Changing a minibinder against a DHH family phosphoesterase

The target, a DHH family phosphoesterase from Haloarcula sp. Atlit-7R: MASATGVLRSHGYRAGDLFVSFSEVGAHEGTTATRLRSAGVDLAVICSKQGDKIRVTARASDQMAQQVSLGATLLPTLADEFGGDGGGHDTAGSATVTGADIDSLIDAVLEILRVELGMTFSEVSC

The starting binder, 94 residues long: STAAEKQAAENLRIVRAINAKMKRDFEALERSVKKHPSPTGKEILSLARKTYEFVRDLAKSPEARTARGVKYARIANAILELLIDNYYEFRASQ

Modelled complex:
């Protein structure tokens, strides 16, 4: 479901039984997140470059969201760190951030998860 | 236990089925990229190859008998399907 204007690029991370997926896409952010969640990803973070901004679309399992709410914690924290706005529901939300690139967004999300979950995520080559 | 052994065998069966499906999908993508060469198609094929090889190797490992292995195989399959959709959207734009 990724846009023909850009190649889908995914990065996976695991800690215990949790799997977090980051995907860079040109379009279809919500559909991409939903398909990854349906496949078993506990947090799907989809990033789309929008000029000088990055639009972040996120979806989480109930288990993940009970520990790290997307709307109350994850997305507002990203917006505070990088400049922008973010929010939504516990399991589904979005942000637009201005001072980040994809790698810095990944690092920030993984750090929020480390702090909130007490878990360190390791990259998976899928 | 017998219940644990049945679950492990079922997990392995699922991972192997996913591996076989992904192999077919990857080979079809490979044929299309060879027939219609482009830098974008070659990049998508490279990413798809890594995703398929992950499951191929998973299916040979002890992890294939675990719930985690099934989860990873299902996630990798979803990623391959997304890459294939990405490719054919690109093709249609040409």
């Amino acid at each position: 479901m990724a846009s023909a204007t850009g190649v889908l690029r995914s990065h996976g991370y695991r800690a215990g039984d949790l799997f977090v997926s980051f995907s860079e896409v040109g379009a279809h952010e919500g559909t991409t997140a939903t398909r990854l969640r349906s496949a078993g990803v506990d947090l799907a973070v989809i990033c789309s470059k929008q000029g000088d901004k990055i639009r972040v679309t996120a979806r989480a399992s109930d288990q993940m969201a009970q520990q790290v709410s997307l709307g109350a914690t994850l997305l507002p924290t990203l917006a505070d760190e990088f400049g922008g706005d973010g929010g939504g529901h516990d399991t589904a939300g979005s942000a637009t951030v201005t001072g980040a690139d994809i790698d810095s967004l990944i690092d920030a999300v993984l750090e929020i998860l480390r702090v909130e979950l007490g878990m360190t995520f390791s990259e998976v080559s899928c | 236990s017998t219940a644990a052994e049945k679950q492990a065998a079922e997990n392995l069966r699922i991972v192997r089925a996913i591996n076989a499906k992904m192999k077919r999908d990857f080979e079809a993508l490979e044929r299309s990229v060879k027939k219609h060469p482009s830098p974008t198609g070659k990049e998508i094929l490279s990413l798809a190859r890594k995703t398929y090889e992950f499951v191929r190797d998973l299916a040979k490992s002890p992890e294939a008998r675990t719930a985690r292995g099934v989860k990873y195989a299902r996630i990798a399959n979803a990623i391959l399907e997304l890459l294939i959709d990405n490719y054919y959207e690109f093709r249609a734009s040409q």

The site on the target combines strand residues such as R9, S10, R14, F19 and S21, a helix bearing R35, L36 and A39, and loops that include G6 to L8, G16, D17 and V124 to C126. The binder faces it with helices 2 and 3. All structures and binding effects here are model predictions, not experimental findings.

Each trial alters the incumbent, the best design so far. Changes always name binder residues, and the partners they touch belong to the target.

Does N86E+F90Y raise, lower or preserve binding? On helix 3, N86 hydrogen-bonds to the backbone of S3, G6 and L8, while F90 grazes A4. Predicted binding falls sharply. E86 bonds to G6 and V7 instead, and Y90 finds no steady partner. Asparagine both donates and accepts hydrogen bonds, whereas glutamate's side chain only accepts, which may suit this backbone less.

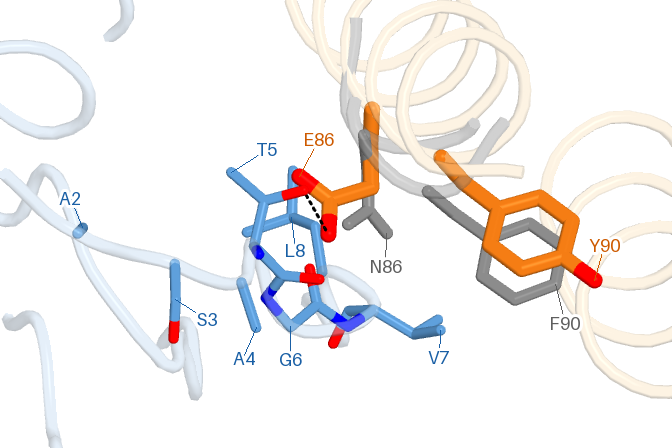
N86E+F90Y beside target residues A2 to L8, with old side chains gray, new ones orange and the target blue. In every panel, a dashed line is a polar contact in that particular model; the description keeps to bonds found in a majority of the models.

Does K50Q+I79V compromise recognition of the target? K50, on helix 2, brushes S125, and I79, on helix 3, rests on C126. Yes, predicted recognition suffers. Q50 still brushes S125, but V79 hardly reaches S10, L36 or C126, and helix 2 loses its hold on V7 and R9. Valine may leave this space underfilled.

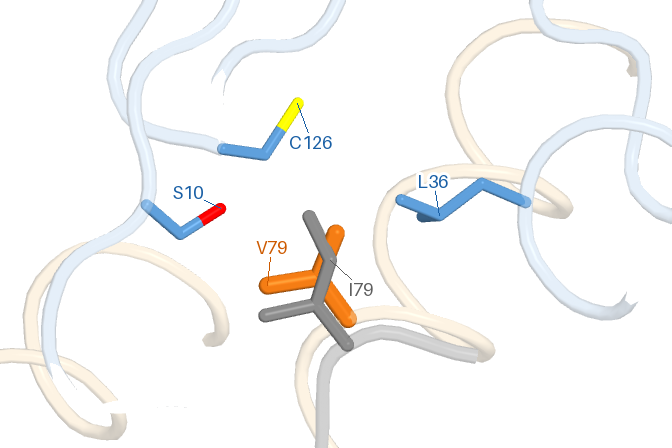
I79V with target S10, L36 and C126.

How would affinity compare with E43L+I79V? Here the change at 79, against C126, is paired with one at E43, which lies against V7 and forms a salt bridge with R9. Predicted affinity is lower. L43 has no lasting contact, and V79 only skims S10 and L36. Losing the charge pair and shrinking residue 79 could both contribute.

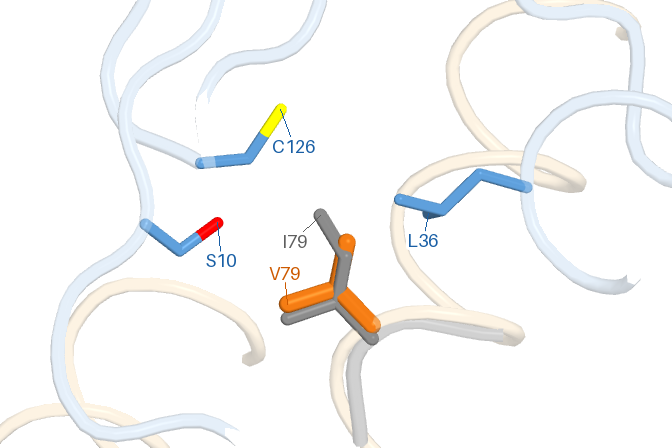
I79V near target S10, L36 and C126.

What does F54Y+R74Y do to binding? F54, on helix 2, sits against V124 and C126, and R74, on helix 3, grazes A39. It lowers predicted binding. Y54 adds a hydrogen bond to R14 and Y74 still grazes A39, but other binder residues lose packing on V7 and L8. The new bond may come at the price of fit elsewhere.

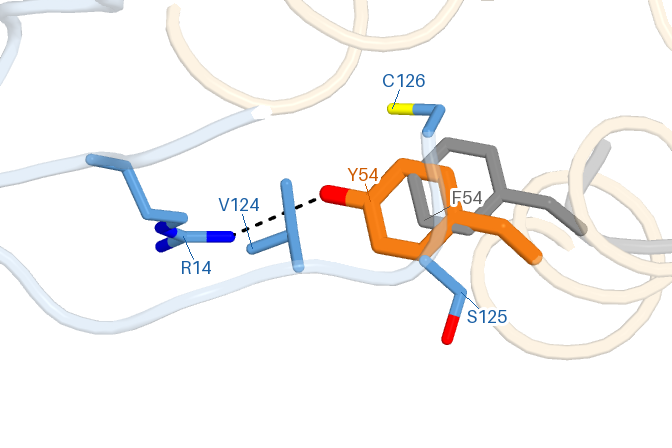
F54Y with target R14 and V124 to C126.

Is recognition compromised by T40L+R68Y? T40, on helix 2, brushes V7, while R68, on helix 3, bonds to the G16 backbone and pairs with D17. Yes, in the prediction. L40 merely brushes L8, and Y68 lies against G16 and D17 with no charge to offer. That lost salt bridge may matter, as may helix 2 letting go of V7 and R9.

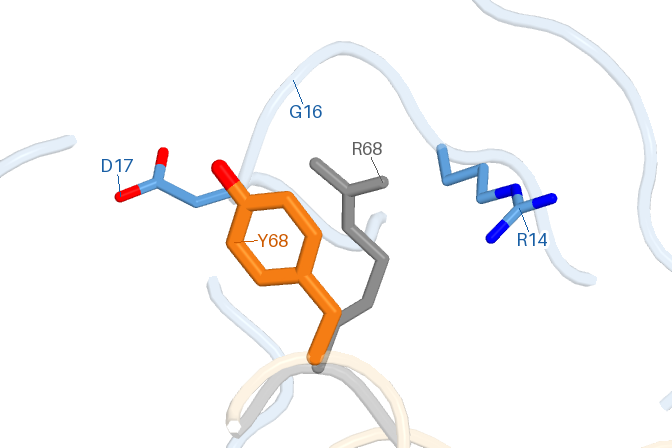
R68Y with target R14, G16 and D17.

Imagine the incumbent with L83D+N86Q: how would its affinity compare? L83, on helix 3, covers L8, and N86 makes its backbone bonds. Predicted affinity is much lower. D83 scarcely meets L8, and Q86 keeps only the bond to G6. A charge beside leucine and an overlong amide are both plausible causes.

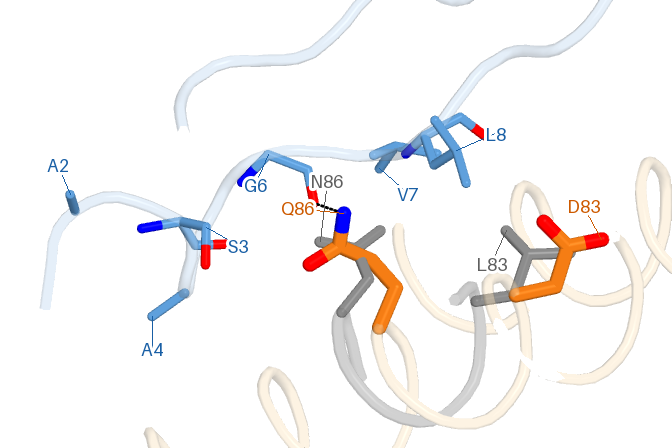
L83D+N86Q along target A2 to A4 and G6 to L8.

Does N19S+I79Y raise, lower or preserve binding? N19, on helix 1, has no steady partner, and I79 rests on C126. Predicted binding rises, and both changes enter the incumbent. Y79 spans S10, S21, L36 and C126 and hydrogen-bonds to S21, although two salt bridges, to R14 and D17, disappear. Since S19 makes no steady contact either, the likelier source is tyrosine, whose ring and hydroxyl suit a partly greasy, partly polar pocket.

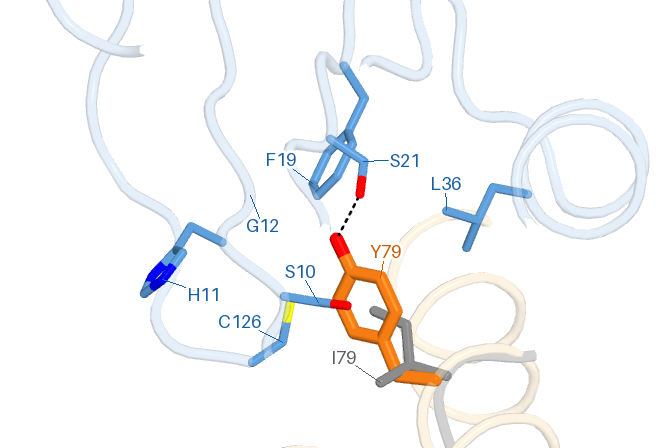
I79Y among target S10, F19, S21, L36 and C126.

Does Y72R+Y79I compromise recognition? Y72, on helix 3, bonds to R14 and lies against R14, F19 and V124, and Y79 occupies the pocket around S21. Yes, severely: the prediction yields no reliable complex. Isoleucine at 79 allowed one in the starting binder, so suspicion falls on R72, which would bring a positive charge toward the target's R14.

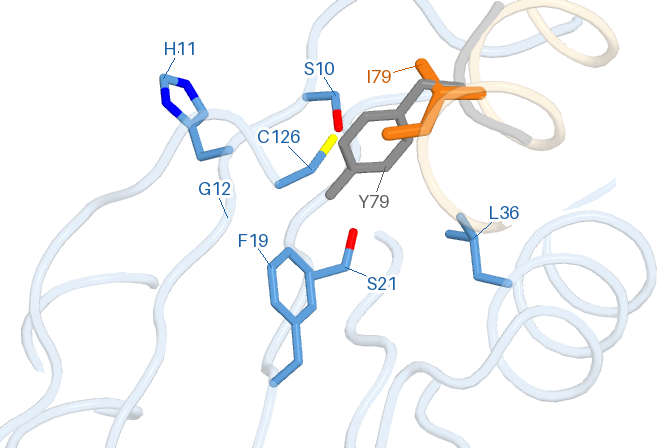
Y79I with target S10, F19, S21, L36 and C126.

How would affinity compare with F54Y+Y79W? F54 lies along V124 to C126, and Y79 reaches S10, S21, L36 and C126. Predicted affinity is far lower. Y54 keeps V124 and C126, while W79 still bonds to S21 but trades L36 for H11, G12 and F19. Tryptophan may be too bulky, though F54Y shares the suspicion.

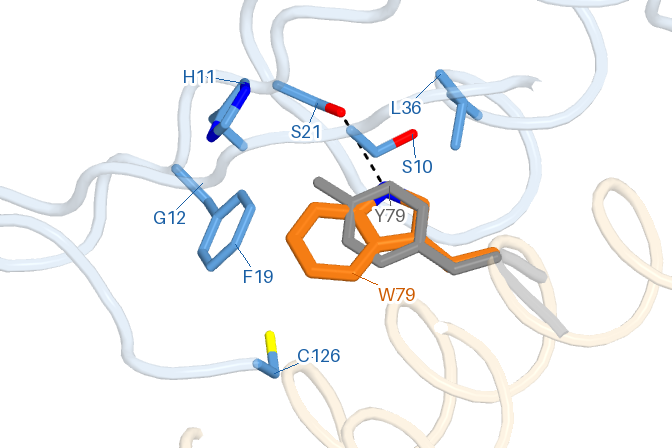
Y79W among target S10 to G12, F19, S21, L36 and C126.

What happens to binding with Y79H+E81R? Y79 bonds to S21, and E81, also on helix 3, forms a salt bridge with R35. Predicted binding drops. H79 bonds to S10, S21 and the C126 backbone, while R81 hardly meets R35. The extra hydrogen bonds apparently cannot offset a smaller ring, a reversed charge, or both.

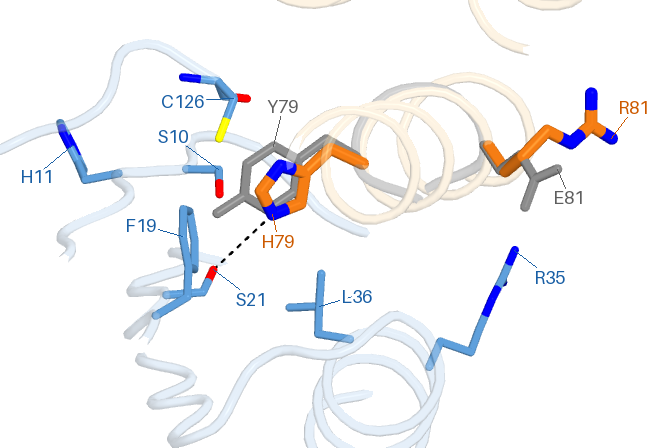
Y79H+E81R with target S10, S21, R35, L36 and C126.

Is recognition compromised by T51I+L82Y? T51, on helix 2, bonds to the C126 backbone, and L82, on helix 3, nestles against T32, R35 and L36. Yes, predicted recognition collapses, leaving no dependable arrangement to inspect. Tyrosine may fit poorly against the target helix, and isoleucine cannot make threonine's bond, but the effects cannot be separated.

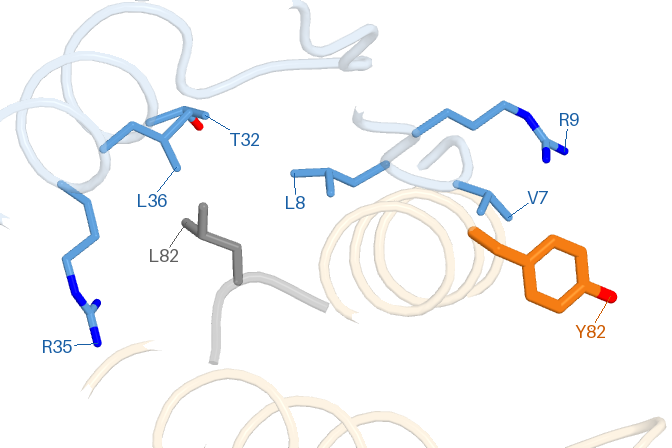
L82Y, laid onto the incumbent's pose, near target L8, T32, R35 and L36.

How would a binder with Y72L+L82H compare in affinity? Y72 covers R14, F19 and V124, and L82 meets T32, R35 and L36. Predicted affinity is far lower, with no trustworthy placement on the target. Removing the ring beside R14 and making residue 82 more polar could each be responsible.

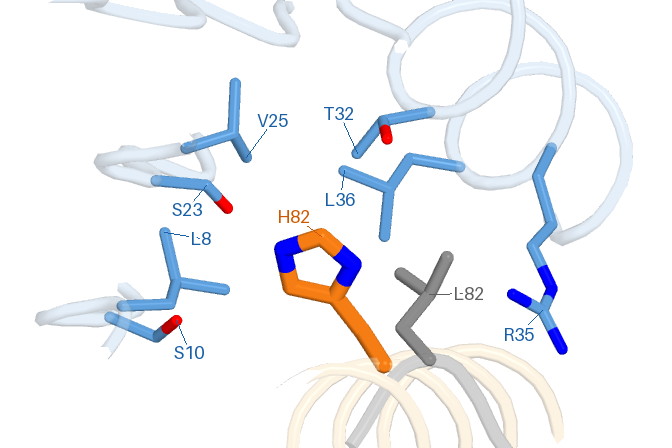
L82H near target L8, T32, R35 and L36.

Does R74L+I75F raise, lower or preserve binding? R74 grazes A39, and its neighbor I75 fits among F19, A39, G40 and V41. Predicted binding falls steeply. L74 still grazes A39, but F75 moves toward G12, S21, L36 and C126, and the binder's Y79 loses S21. The two rings seem to compete for one pocket.

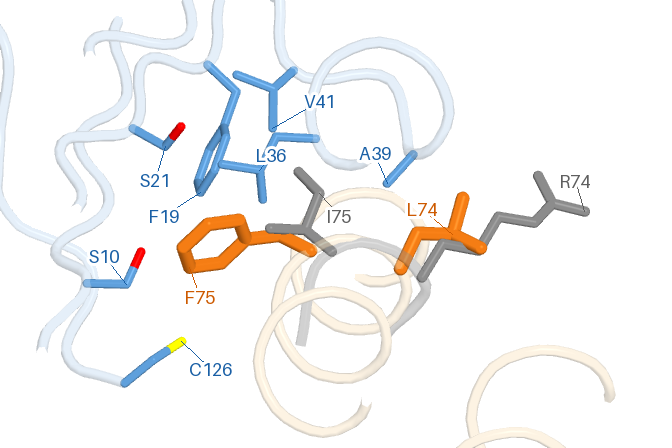
R74L+I75F with target F19, S21, L36, A39, V41 and C126.

Does T51P+Y72W compromise recognition? T51 bonds to the C126 backbone, and Y72 bonds to R14 while covering R14, F19 and V124. No, predicted recognition improves, and both changes join the incumbent. P51 and the binder's K50 now rest on C126, W72 spreads over R14, D17 and F19, and the binder's R68 regains its salt bridge with D17. A broad ring plausibly suits arginine's flat end and the nearby phenylalanine, though neither change is tested alone.

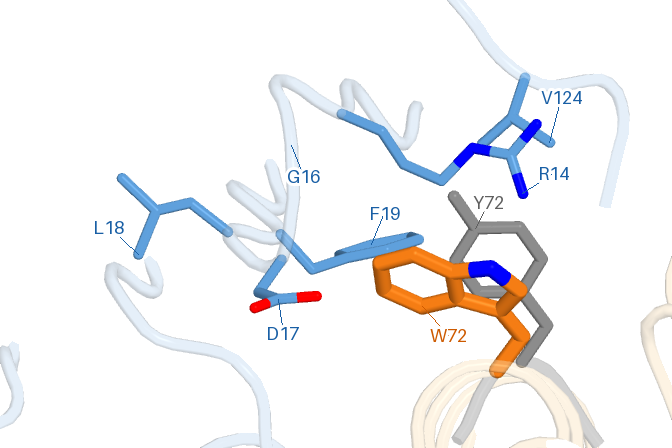
Y72W with target R14, D17, F19 and V124.

How would affinity compare with W72E+L82W? W72 lies over R14, D17 and F19, and L82 touches L8, T32, R35 and L36. Predicted affinity is much lower. E72 gains a salt bridge with R14, but the binder's R68 loses its own with D17, and W82 leaves the target helix for L8 and V25. The new charge pair probably cannot repay the lost packing.

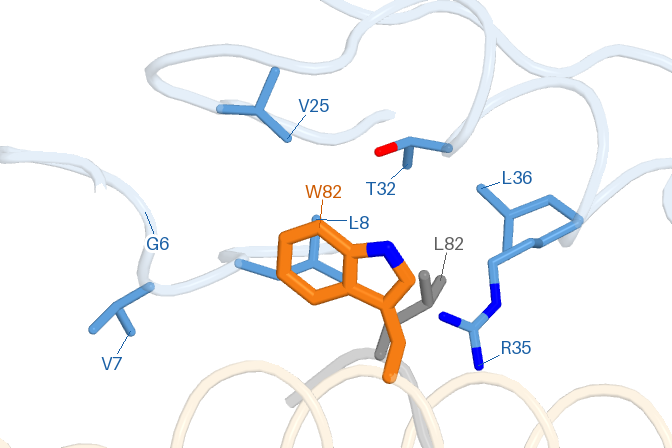
L82W with target L8, V25, T32, R35 and L36.

What does I75E+N86W do to binding? I75 sits among F19 and A39 to V41, and N86 bonds to the G6 and L8 backbone. Predicted binding plunges, and no credible complex emerges. A charge in a nonpolar niche could do this, as could a large ring replacing a small amide.

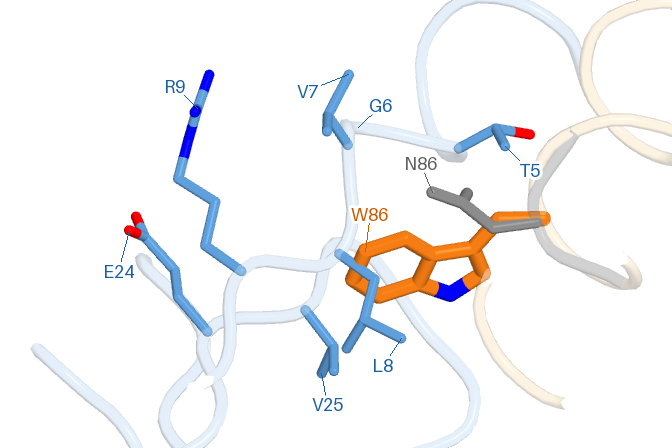
N86W, laid onto the incumbent's pose, beside target T5 to R9, E24 and V25.

Is recognition compromised by K50R+L82V? K50 rests on C126, and L82 bridges L8, T32, R35 and L36. Yes, predicted recognition suffers badly. R50 keeps C126, though the binder's P51 loses it, and V82 holds only L8 and R35. Valine is probably too short to reach T32 and L36.

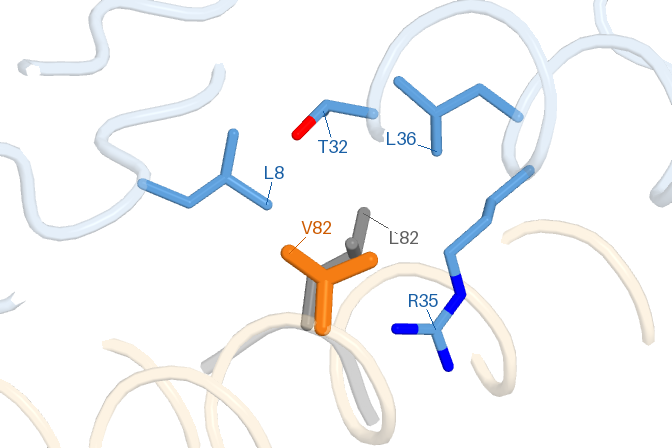
L82V with target L8, T32, R35 and L36.

The best design overall carries N19S+T51P+Y72W+I79Y. It is predicted to bind far better than the starting binder, with a confidently modelled interface.

Its sequence: STAAEKQAAENLRIVRAISAKMKRDFEALERSVKKHPSPTGKEILSLARKPYEFVRDLAKSPEARTARGVKWARIANAYLELLIDNYYEFRASQ

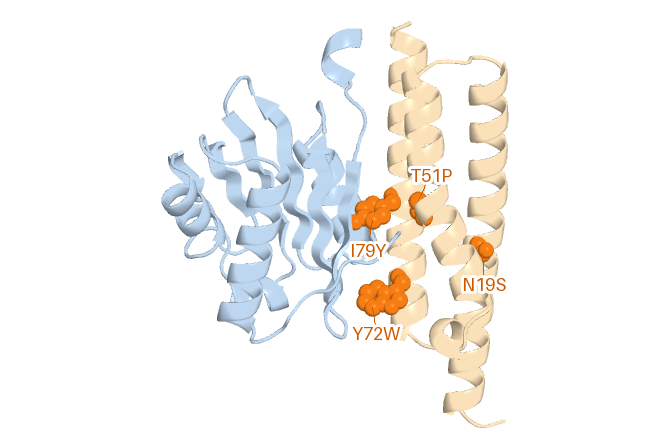
The final complex, with the target pale blue, the binder pale orange and side chains that differ from the start as orange spheres.

So what does this target want? The predictions favor a binder whose helix 3 presents tryptophan at 72 over R14 and F19, isoleucine at 75 beside A39 and V41, and tyrosine at 79, filling the pocket and bonding to S21. Further along, they favor leucines at 82 and 83 against the target helix and L8, and asparagine at 86 for the loop backbone. On helix 2, P51 and F54 cover the target's C126 region. Around this core, the binder's E43, R68, K71 and D85 pair with the target's R9, D17, D42 and R35.

The predictions disfavor charges at 72, 75 or 83, a ring at 75, a smaller or bulkier residue at 79, and every replacement tried at 82 and 86. Because the changes all come in pairs, these preferences are inferences, but they suggest that an added hydrogen bond or salt bridge is seldom worth disturbing a close fit.